Antibody Fv design against a Bacillales helix-turn-helix transcriptional regulator

The surface this antibody covers on the Bacillales helix-turn-helix regulator combines a nonpolar helix face, an alanine-rich loop and a polar patch of glutamines and basic residues. None of these antibodies has been made or assayed, so structures and binding effects alike are predictions.

Target: MRKWAEVKTSIESISDDRKKELEYLVGIVTVIREKRKQLGWTQQELAEKAGLKQSAIARLEGAAAIPSSTTMFKVAIALGLKIKLVEQED

Starting design: VH: QVQLQQSGPGLVKPSQTLSLTCGISGDSVSRVFVKWNWLRQSPSRGLEWLGRTYLLVKWTNDYAVSMKSRITINPDTSRNQFSLQLNSVTPEDTAVYYCARDQRTEDDGIYSVEIVWGRGTLVTVSS VL: QSVLTQPPSASGTPGQRVTISCSGSSSNIGDDVVNWYQQVPGKPPKLLIYYNDERASGVSDRFSGSKSGTSASLAISGLQSEDEADYYCEALDSDQNANVFGGGTKLTVL

In silico complex, binder last:
Amino acid sequence: MRKWAEVKTSIESISDDRKKELEYLVGIVTVIREKRKQLGWTQQELAEKAGLKQSAIARLEGAAAIPSSTTMFKVAIALGLKIKLVEQED
Amino acid sequence: QVQLQQSGPGLVKPSQTLSLTCGISGDSVSRVFVKWNWLRQSPSRGLEWLGRTYLLVKWTNDYAVSMKSRITINPDTSRNQFSLQLNSVTPEDTAVYYCARDQRTEDDGIYSVEIVWGRGTLVTVSS
Amino acid sequence: QSVLTQPPSASGTPGQRVTISCSGSSSNIGDDVVNWYQQVPGKPPKLLIYYNDERASGVSDRFSGSKSGTSASLAISGLQSEDEADYYCEALDSDQNANVFGGGTKLTVL
Repeated sequence: MRKWAEVKTSIESISDDRKKELEYLVGIVTVIREKRKQLGWTQQELAEKAGLKQSAIARLEGAAAIPSSTTMFKVAIALGLKIKLVEQED
Repeated sequence: QVQLQQSGPGLVKPSQTLSLTCGISGDSVSRVFVKWNWLRQSPSRGLEWLGRTYLLVKWTNDYAVSMKSRITINPDTSRNQFSLQLNSVTPEDTAVYYCARDQRTEDDGIYSVEIVWGRGTLVTVSS
Repeated sequence: QSVLTQPPSASGTPGQRVTISCSGSSSNIGDDVVNWYQQVPGKPPKLLIYYNDERASGVSDRFSGSKSGTSASLAISGLQSEDEADYYCEALDSDQNANVFGGGTKLTVL
């Protein structure tokens, strides 16, 4: 019989870097979804402007995985957004 | 392989709280990107989604609008399970209740979807 | 009353093509994805179609999904007796961040 403590330990070993990646994903998804809704666009309309299938927008907004850089760039351009990397402050 | 084992009482009195548990083997309730759902099915209402819990940055819950005032879904990481509590039940809450694991992944434009269902638990609300 | 509207029944003979419709709104089918499930009596539902038109693993290419506007459709070609089942559409409602279902369609194979 496998002890629950052993299973729990393996689950809780998510690195700090992995947690930061997930925070970036949630932040990006939130901005994209909020901007799309501010414009009054459906996922289908955004997809058409980005040259993507509607299901690609749904996957992105559902945070199912980290999107490809190509998908992220196409969506940002369609929404009139710029992508900037800024240094983090201490 | 992932399996879900449902447990809980099959008979609940009106105005009481319905409580069900879904045990997980072969996966962790804390697995990132996996959504843990409760649904129900009755002849009069068909299939209904009740809500879900999942861990992304933090634990998040989504609930059906019709259920928000009465429902709670909680993960239990120490026991590797998740639960459903539905308050103030009436005979209209009589249904087969299902838990379901929804995993969706995408890797470089290739994506997959896997849904694993529990066997279902008939819960009857009657005095 | 289900959020999505499906015909309560459908029928066909072996070898025919049958379609099952699913009608919703701008906040669900019109704005998000549709999935389809098959349910044989006594068993949990089984995923057939996800993300509007993608078949789940192990699902025959006789099954196909599509959507247009606020409506979606499941098509079954080359109808077979084992296709007799209940079929449900599901959509995400993007305003509510919630899943919504149709009332189901009982398919009879004559």

HC and LC mark the antibody's heavy and light chains, and residues without either label are the target's. Numbering is sequential along each chain. Each mutant is built on, and compared with, the best design so far.

HC p.Tyr54Phe + p.Glu106Thr + p.Tyr111Leu changes, respectively, a tyrosine with no steady contact, a glutamate grazing Arg59 and Ala65, and a tyrosine resting against Arg59. Given these mutations, the model expects roughly unaltered binding, and the starting design stays. The pose shifts and HC Leu111 still lies against Arg59, so that contact apparently needs no aromatic ring.

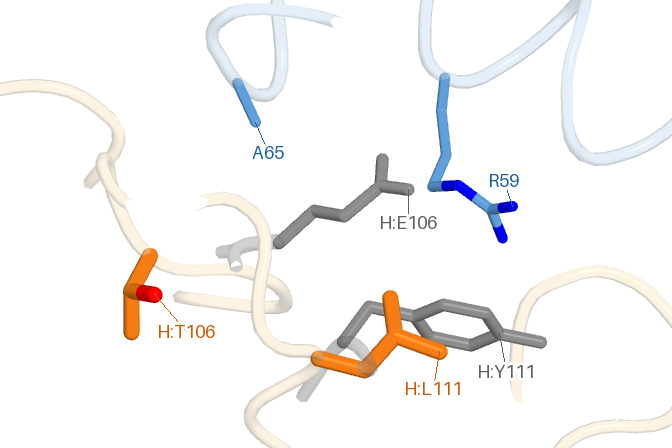
HC p.Tyr111Leu + p.Glu106Thr with Arg59 and Ala65, showing old side chains in gray, new ones in orange and target residues in blue. Throughout, dashed lines are the polar contacts of just the one model drawn; the text counts only contacts that most of the models share.

HC p.Arg104Thr + p.Tyr111His replaces side chains that touch Ala64 and Arg59. The thing to know about this pair is that it strengthens the predicted interaction, and it is carried forward. HC Thr104 still meets Ala64, HC His111 adds a hydrogen bond to Arg59, and HC Phe33 reaches Ile66. The new bond may help, as may removing positive charge near Arg59.

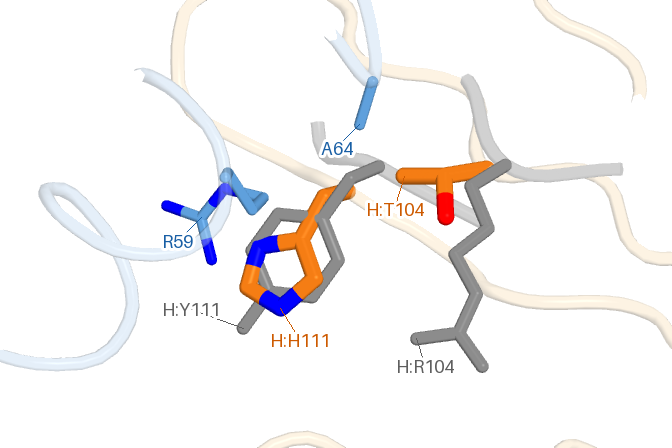
HC p.Tyr111His + p.Arg104Thr with Arg59 and Ala64.

HC p.Lys35Leu + LC p.Asn52Phe + p.Asp95Tyr alters residues that hydrogen-bond to the Gly62 backbone and Gln54 and form a salt bridge with Lys37. This yields a binder predicted to grip far less firmly, and it is dropped. No reliable pose emerges, plausibly because the more hydrophobic replacements cannot reproduce those polar links.

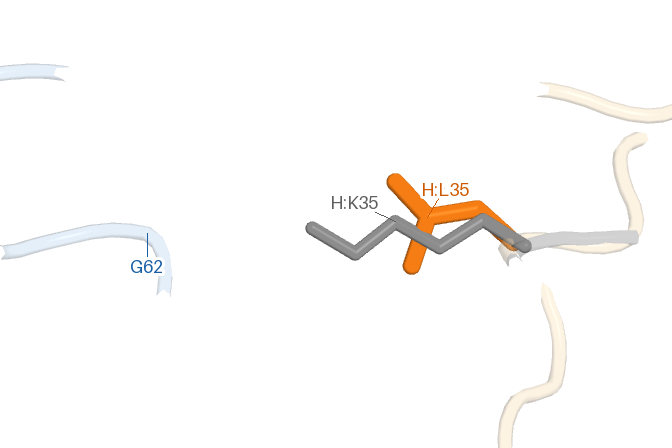
HC p.Lys35Leu beside Gly62, with the mutant laid onto the earlier design's pose.

LC p.Asn52Phe + p.Asp53Trp replaces a hydrogen-bond partner of Gln54 and a salt-bridge partner of Lys53. Given this pair, the model expects greatly diminished binding, so it is discarded. The placement is uncertain, but bulky aromatics probably suit this polar patch poorly.

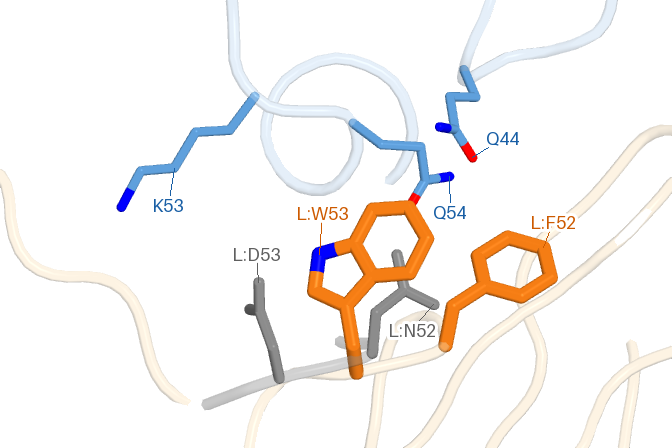
LC p.Asp53Trp + p.Asn52Phe with Gln44, Lys53 and Gln54.

HC p.Asp102Ser + p.Ser112His changes two CDR-H3 residues that make no lasting target contact. The pair strengthens the modelled interaction and joins the best design so far. Neither new residue engages the target, but HC Lys35 gains a hydrogen bond to the Ala63 backbone, and LC Asp31 and LC Asp32 form new ones to Gln43. Some contacts disappear, including a salt bridge from HC Glu106 to Arg59. The benefit is presumably indirect, perhaps through loop shape.

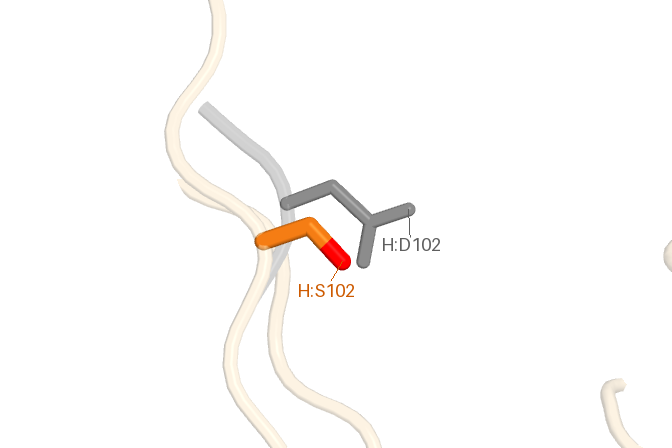
HC p.Asp102Ser, with no target residue near enough to draw.

HC p.Leu55Asn + p.Val57His + LC p.Asp32Leu alters a leucine against Ile14, a valine against Leu22 and Glu23, and an aspartate bonded to Gln43 and, through its backbone, Gln54. The resulting binder is predicted to grip less firmly and is set aside. HC His57 keeps the valine's contacts and adds Val26, but HC Asn55 leaves Ile14 and LC Leu32 merely rests against Gln43. The lost packing and hydrogen bonds could both contribute.

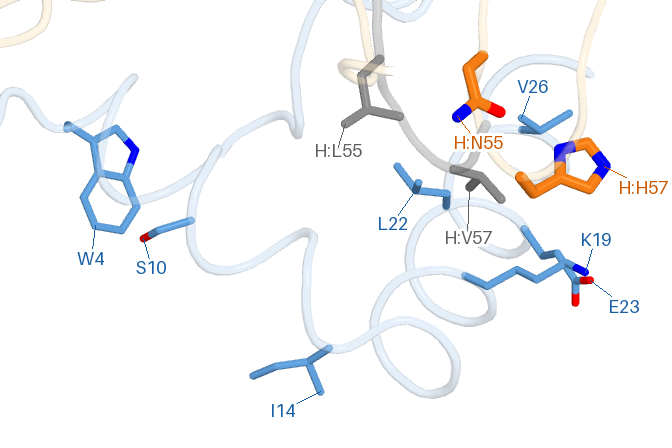
HC p.Val57His + p.Leu55Asn with target residues including Ile14, Leu22, Glu23 and Val26.

HC p.Lys35Glu + LC p.Ser94Ile replaces a lysine bonded to the Gly62 and Ala63 backbone and a serine bonded to Lys37 and, through its backbone, Arg33. With these mutations, expected binding is sharply diminished, and neither is kept. The model finds no dependable pose. Glutamate cannot donate hydrogen bonds to backbone carbonyls, a likely problem, though losing the serine hydroxyl may also matter.

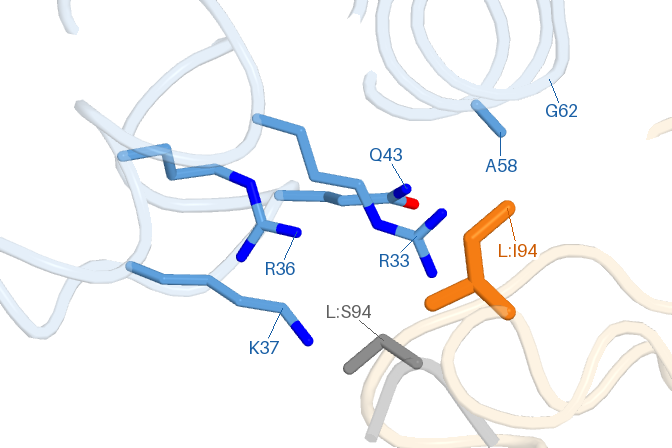
LC p.Ser94Ile with target residues including Arg33, Lys37 and Gln43.

HC p.Phe33Thr + p.His111Asp changes the ring nestled among Leu22, Leu25 and Ala63 through Ile66, along with the histidine bonded to Arg59. The main point is that this greatly weakens the predicted interaction, and the mutant is dropped. Its contacts cannot be trusted, but threonine is probably too small for that nonpolar patch. The aspartate's share is unknown.

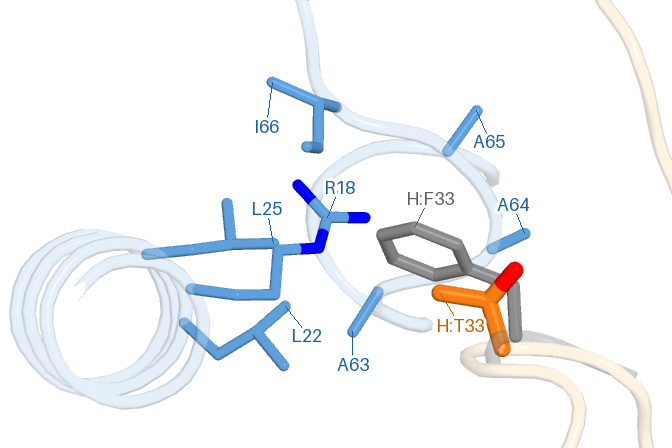
HC p.Phe33Thr with Arg18, Leu22, Leu25 and Ala63 through Ile66.

HC p.Lys35Arg + p.Tyr54Arg + LC p.Asn28Asp alters the lysine bonded to Gly62 and Ala63, plus two residues without steady contacts. This yields a binder predicted to grip more firmly, and it becomes the best design so far. In a shifted pose, HC Arg54 takes over the backbone hydrogen bonds, HC Arg35 only skims the loop, and LC Asp28 has no steady partner. Arginine's reach and hydrogen-bond donors plausibly suit that backbone, although its effect is not isolated.

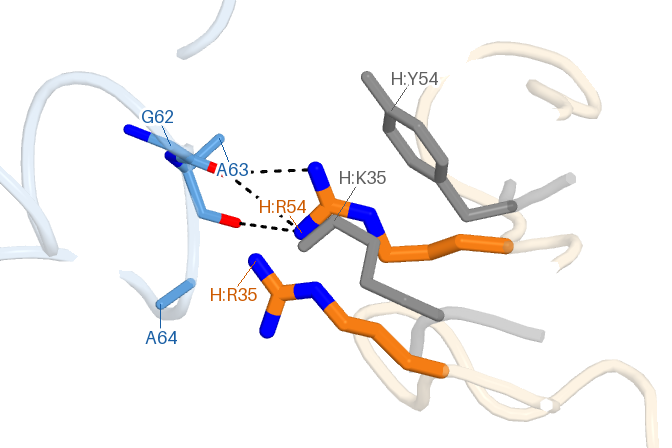
HC p.Lys35Arg + p.Tyr54Arg with Gly62, Ala63 and Ala64.

HC p.Val32Phe + p.Glu106Trp + LC p.Val33Gly replaces a valine against Leu22, a glutamate brushing Arg59 and the following loop, and a valine grazing Gln54 and Ala58. Given these, the model expects much diminished binding, and they are left behind. With no credible pose, crowding by the larger rings and loosening by glycine are only guesses.

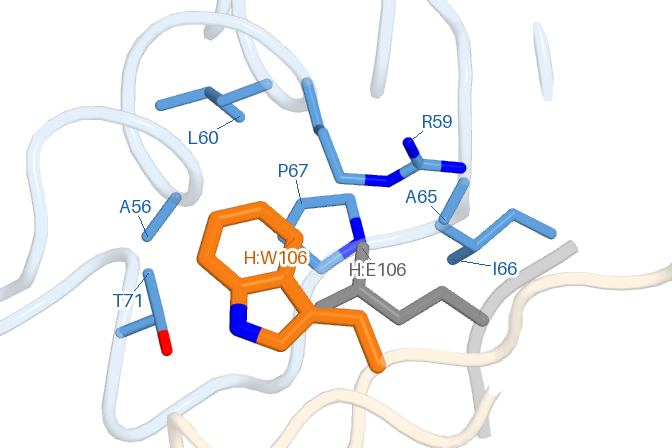
HC p.Glu106Trp with target residues including Arg59, Ala65 and Ile66.

HC p.Phe33Trp + p.Arg54Tyr + LC p.Asp31Ser changes the ring on the nonpolar patch, the arginine bonded to Gly62 and Ala63, and an aspartate that pairs with Arg36 and bonds to the Gln43 and Gln44 backbone. The combination greatly weakens the computed interaction and is discarded. HC Trp33 keeps the same neighbours, while HC Tyr54 and LC Ser31 lose the polar links. Those losses seem the likelier cause, even though HC Arg35 picks up Ala63.

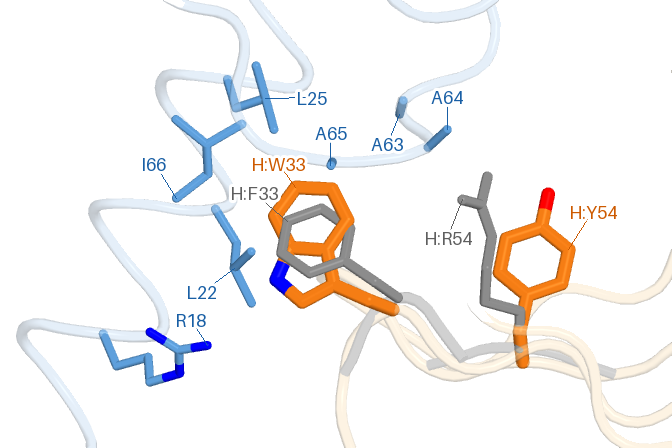
HC p.Phe33Trp + p.Arg54Tyr with Arg18, Leu22, Leu25 and Ala63 through Ile66.

HC p.Thr105Ile + LC p.Gln96Leu + p.Asn99Asp alters three residues with no stable hold on the target. It yields a binder expected to grip more firmly, and all three mutations are kept. Of the three, only LC Leu96 makes steady contact, settling against Ala58 and Gly62, while nearby LC Ser94 engages Gln43. Covering those small residues may outweigh a new like-charge approach between LC Asp95 and Glu61.

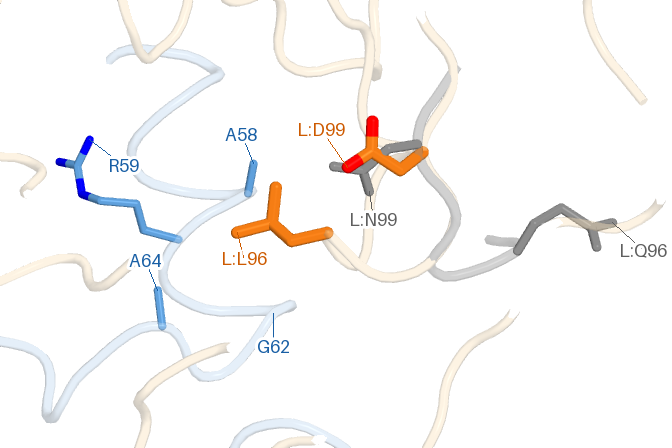
LC p.Gln96Leu + p.Asn99Asp with Ala58, Arg59, Gly62 and Ala64, the old binder laid onto the new pose.

HC p.Thr104Met + p.Glu106Leu replaces a threonine touching Ala64 and a glutamate that once again forms a salt bridge with Arg59. Given this pair, the model expects far poorer binding, so it is dropped. HC Met104 lies against Arg59 instead, and HC Leu106 scarcely reaches Ala65 and Ile66. Losing the bridge may matter here; the glutamate only grazed Arg59 in the starting design, where threonine is tolerated.

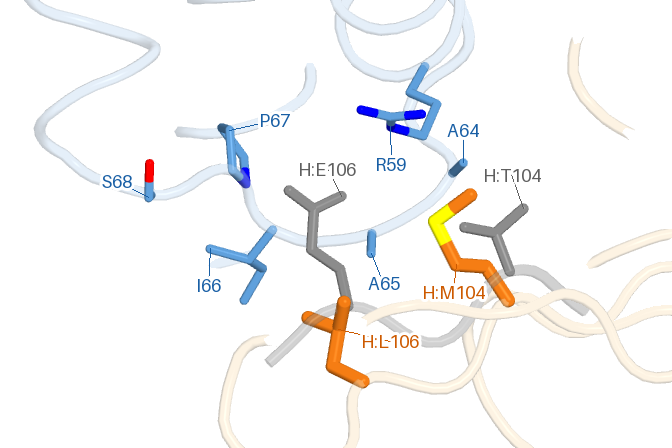
HC p.Thr104Met + p.Glu106Leu with Arg59 and Ala64 through Ser68.

HC p.Ser28Gly + p.His111Glu + LC p.Asp53Tyr changes a serine without steady contact, the histidine bonded to Arg59 and the aspartate paired with Lys53. The upshot is a much weaker predicted interaction, and the best design so far stands. HC Glu111 forms a salt bridge with Arg59, but HC Glu106 and LC Glu54 lose theirs. LC Tyr53 leaves Lys53, which LC Glu54 takes up. The added acid seems merely to displace existing partners.

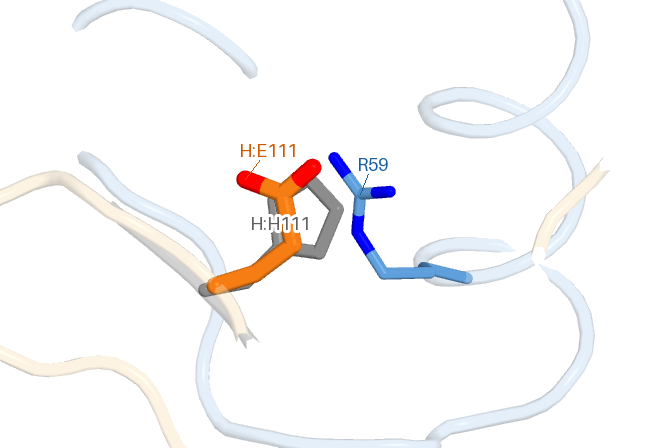
HC p.His111Glu with Arg59.

HC p.Arg54Tyr + p.Thr104Asp + p.Glu106Arg alters the partners of the Gly62 and Ala63 backbone, of Ala64 and of Arg59. This yields a binder predicted to grip far less firmly, and it is not kept. HC Asp104 pairs with Arg59 and HC Arg106 bonds to the Ile66 backbone, but HC Tyr54 lets go of the loop. The new links apparently fail to repay those lost.

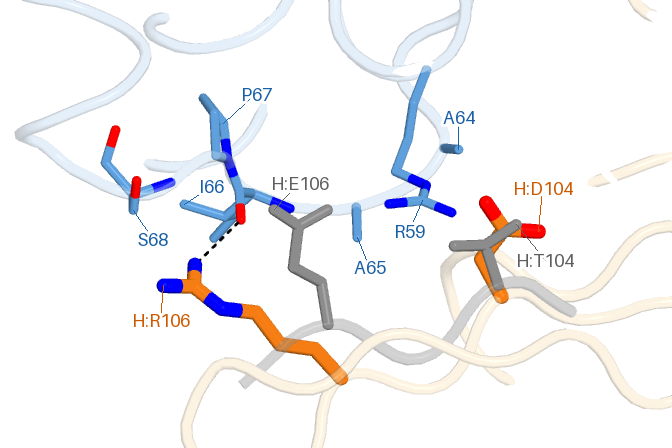
HC p.Glu106Arg + p.Thr104Asp with Arg59 and Ala64 through Ser68.

The overall best design carries HC p.Lys35Arg + p.Tyr54Arg + p.Asp102Ser + p.Arg104Thr + p.Thr105Ile + p.Tyr111His + p.Ser112His and LC p.Asn28Asp + p.Gln96Leu + p.Asn99Asp. It is predicted to bind far better than the start, with a confidently modelled interface.

Final design: VH: QVQLQQSGPGLVKPSQTLSLTCGISGDSVSRVFVRWNWLRQSPSRGLEWLGRTRLLVKWTNDYAVSMKSRITINPDTSRNQFSLQLNSVTPEDTAVYYCARSQTIEDDGIHHVEIVWGRGTLVTVSS VL: QSVLTQPPSASGTPGQRVTISCSGSSSDIGDDVVNWYQQVPGKPPKLLIYYNDERASGVSDRFSGSKSGTSASLAISGLQSEDEADYYCEALDSDLNADVFGGGTKLTVL

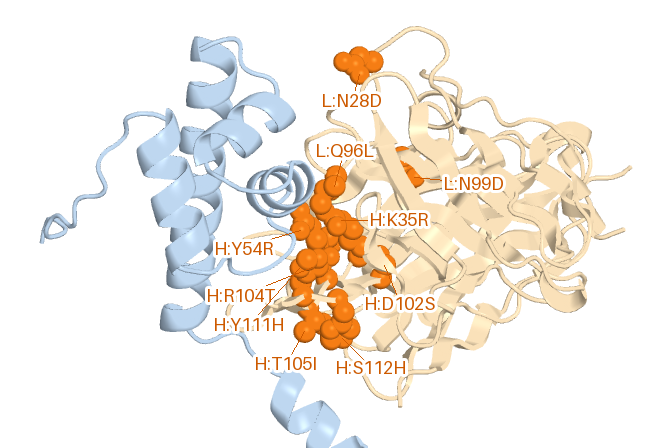
The whole final complex, with the target pale blue, the antibody pale orange and side chains that differ from the start as orange spheres.

Because the mutations come in groups, preferences at single positions are inferences. On the nonpolar surfaces, the predictions favor phenylalanine at HC 33 between Leu22, Leu25 and the alanine-rich loop, valines at HC 32 and HC 57, compact threonine at HC 104, and leucine at LC 96 over Ala58 and Gly62. For polar contacts, they favor a long hydrogen-bond donor such as HC Arg54 at the Gly62 and Ala63 backbone, HC His111 and HC Glu106 around Arg59, LC Asn52 at Gln54, and aspartates at LC 31 and LC 53 facing Arg36 and Lys53. They disfavor shrinking the HC 33 ring, removing the backbone's donor, putting hydrophobic bulk in place of the light chain's polar contacts, and adding an acid at HC 111 when Arg59 already has partners.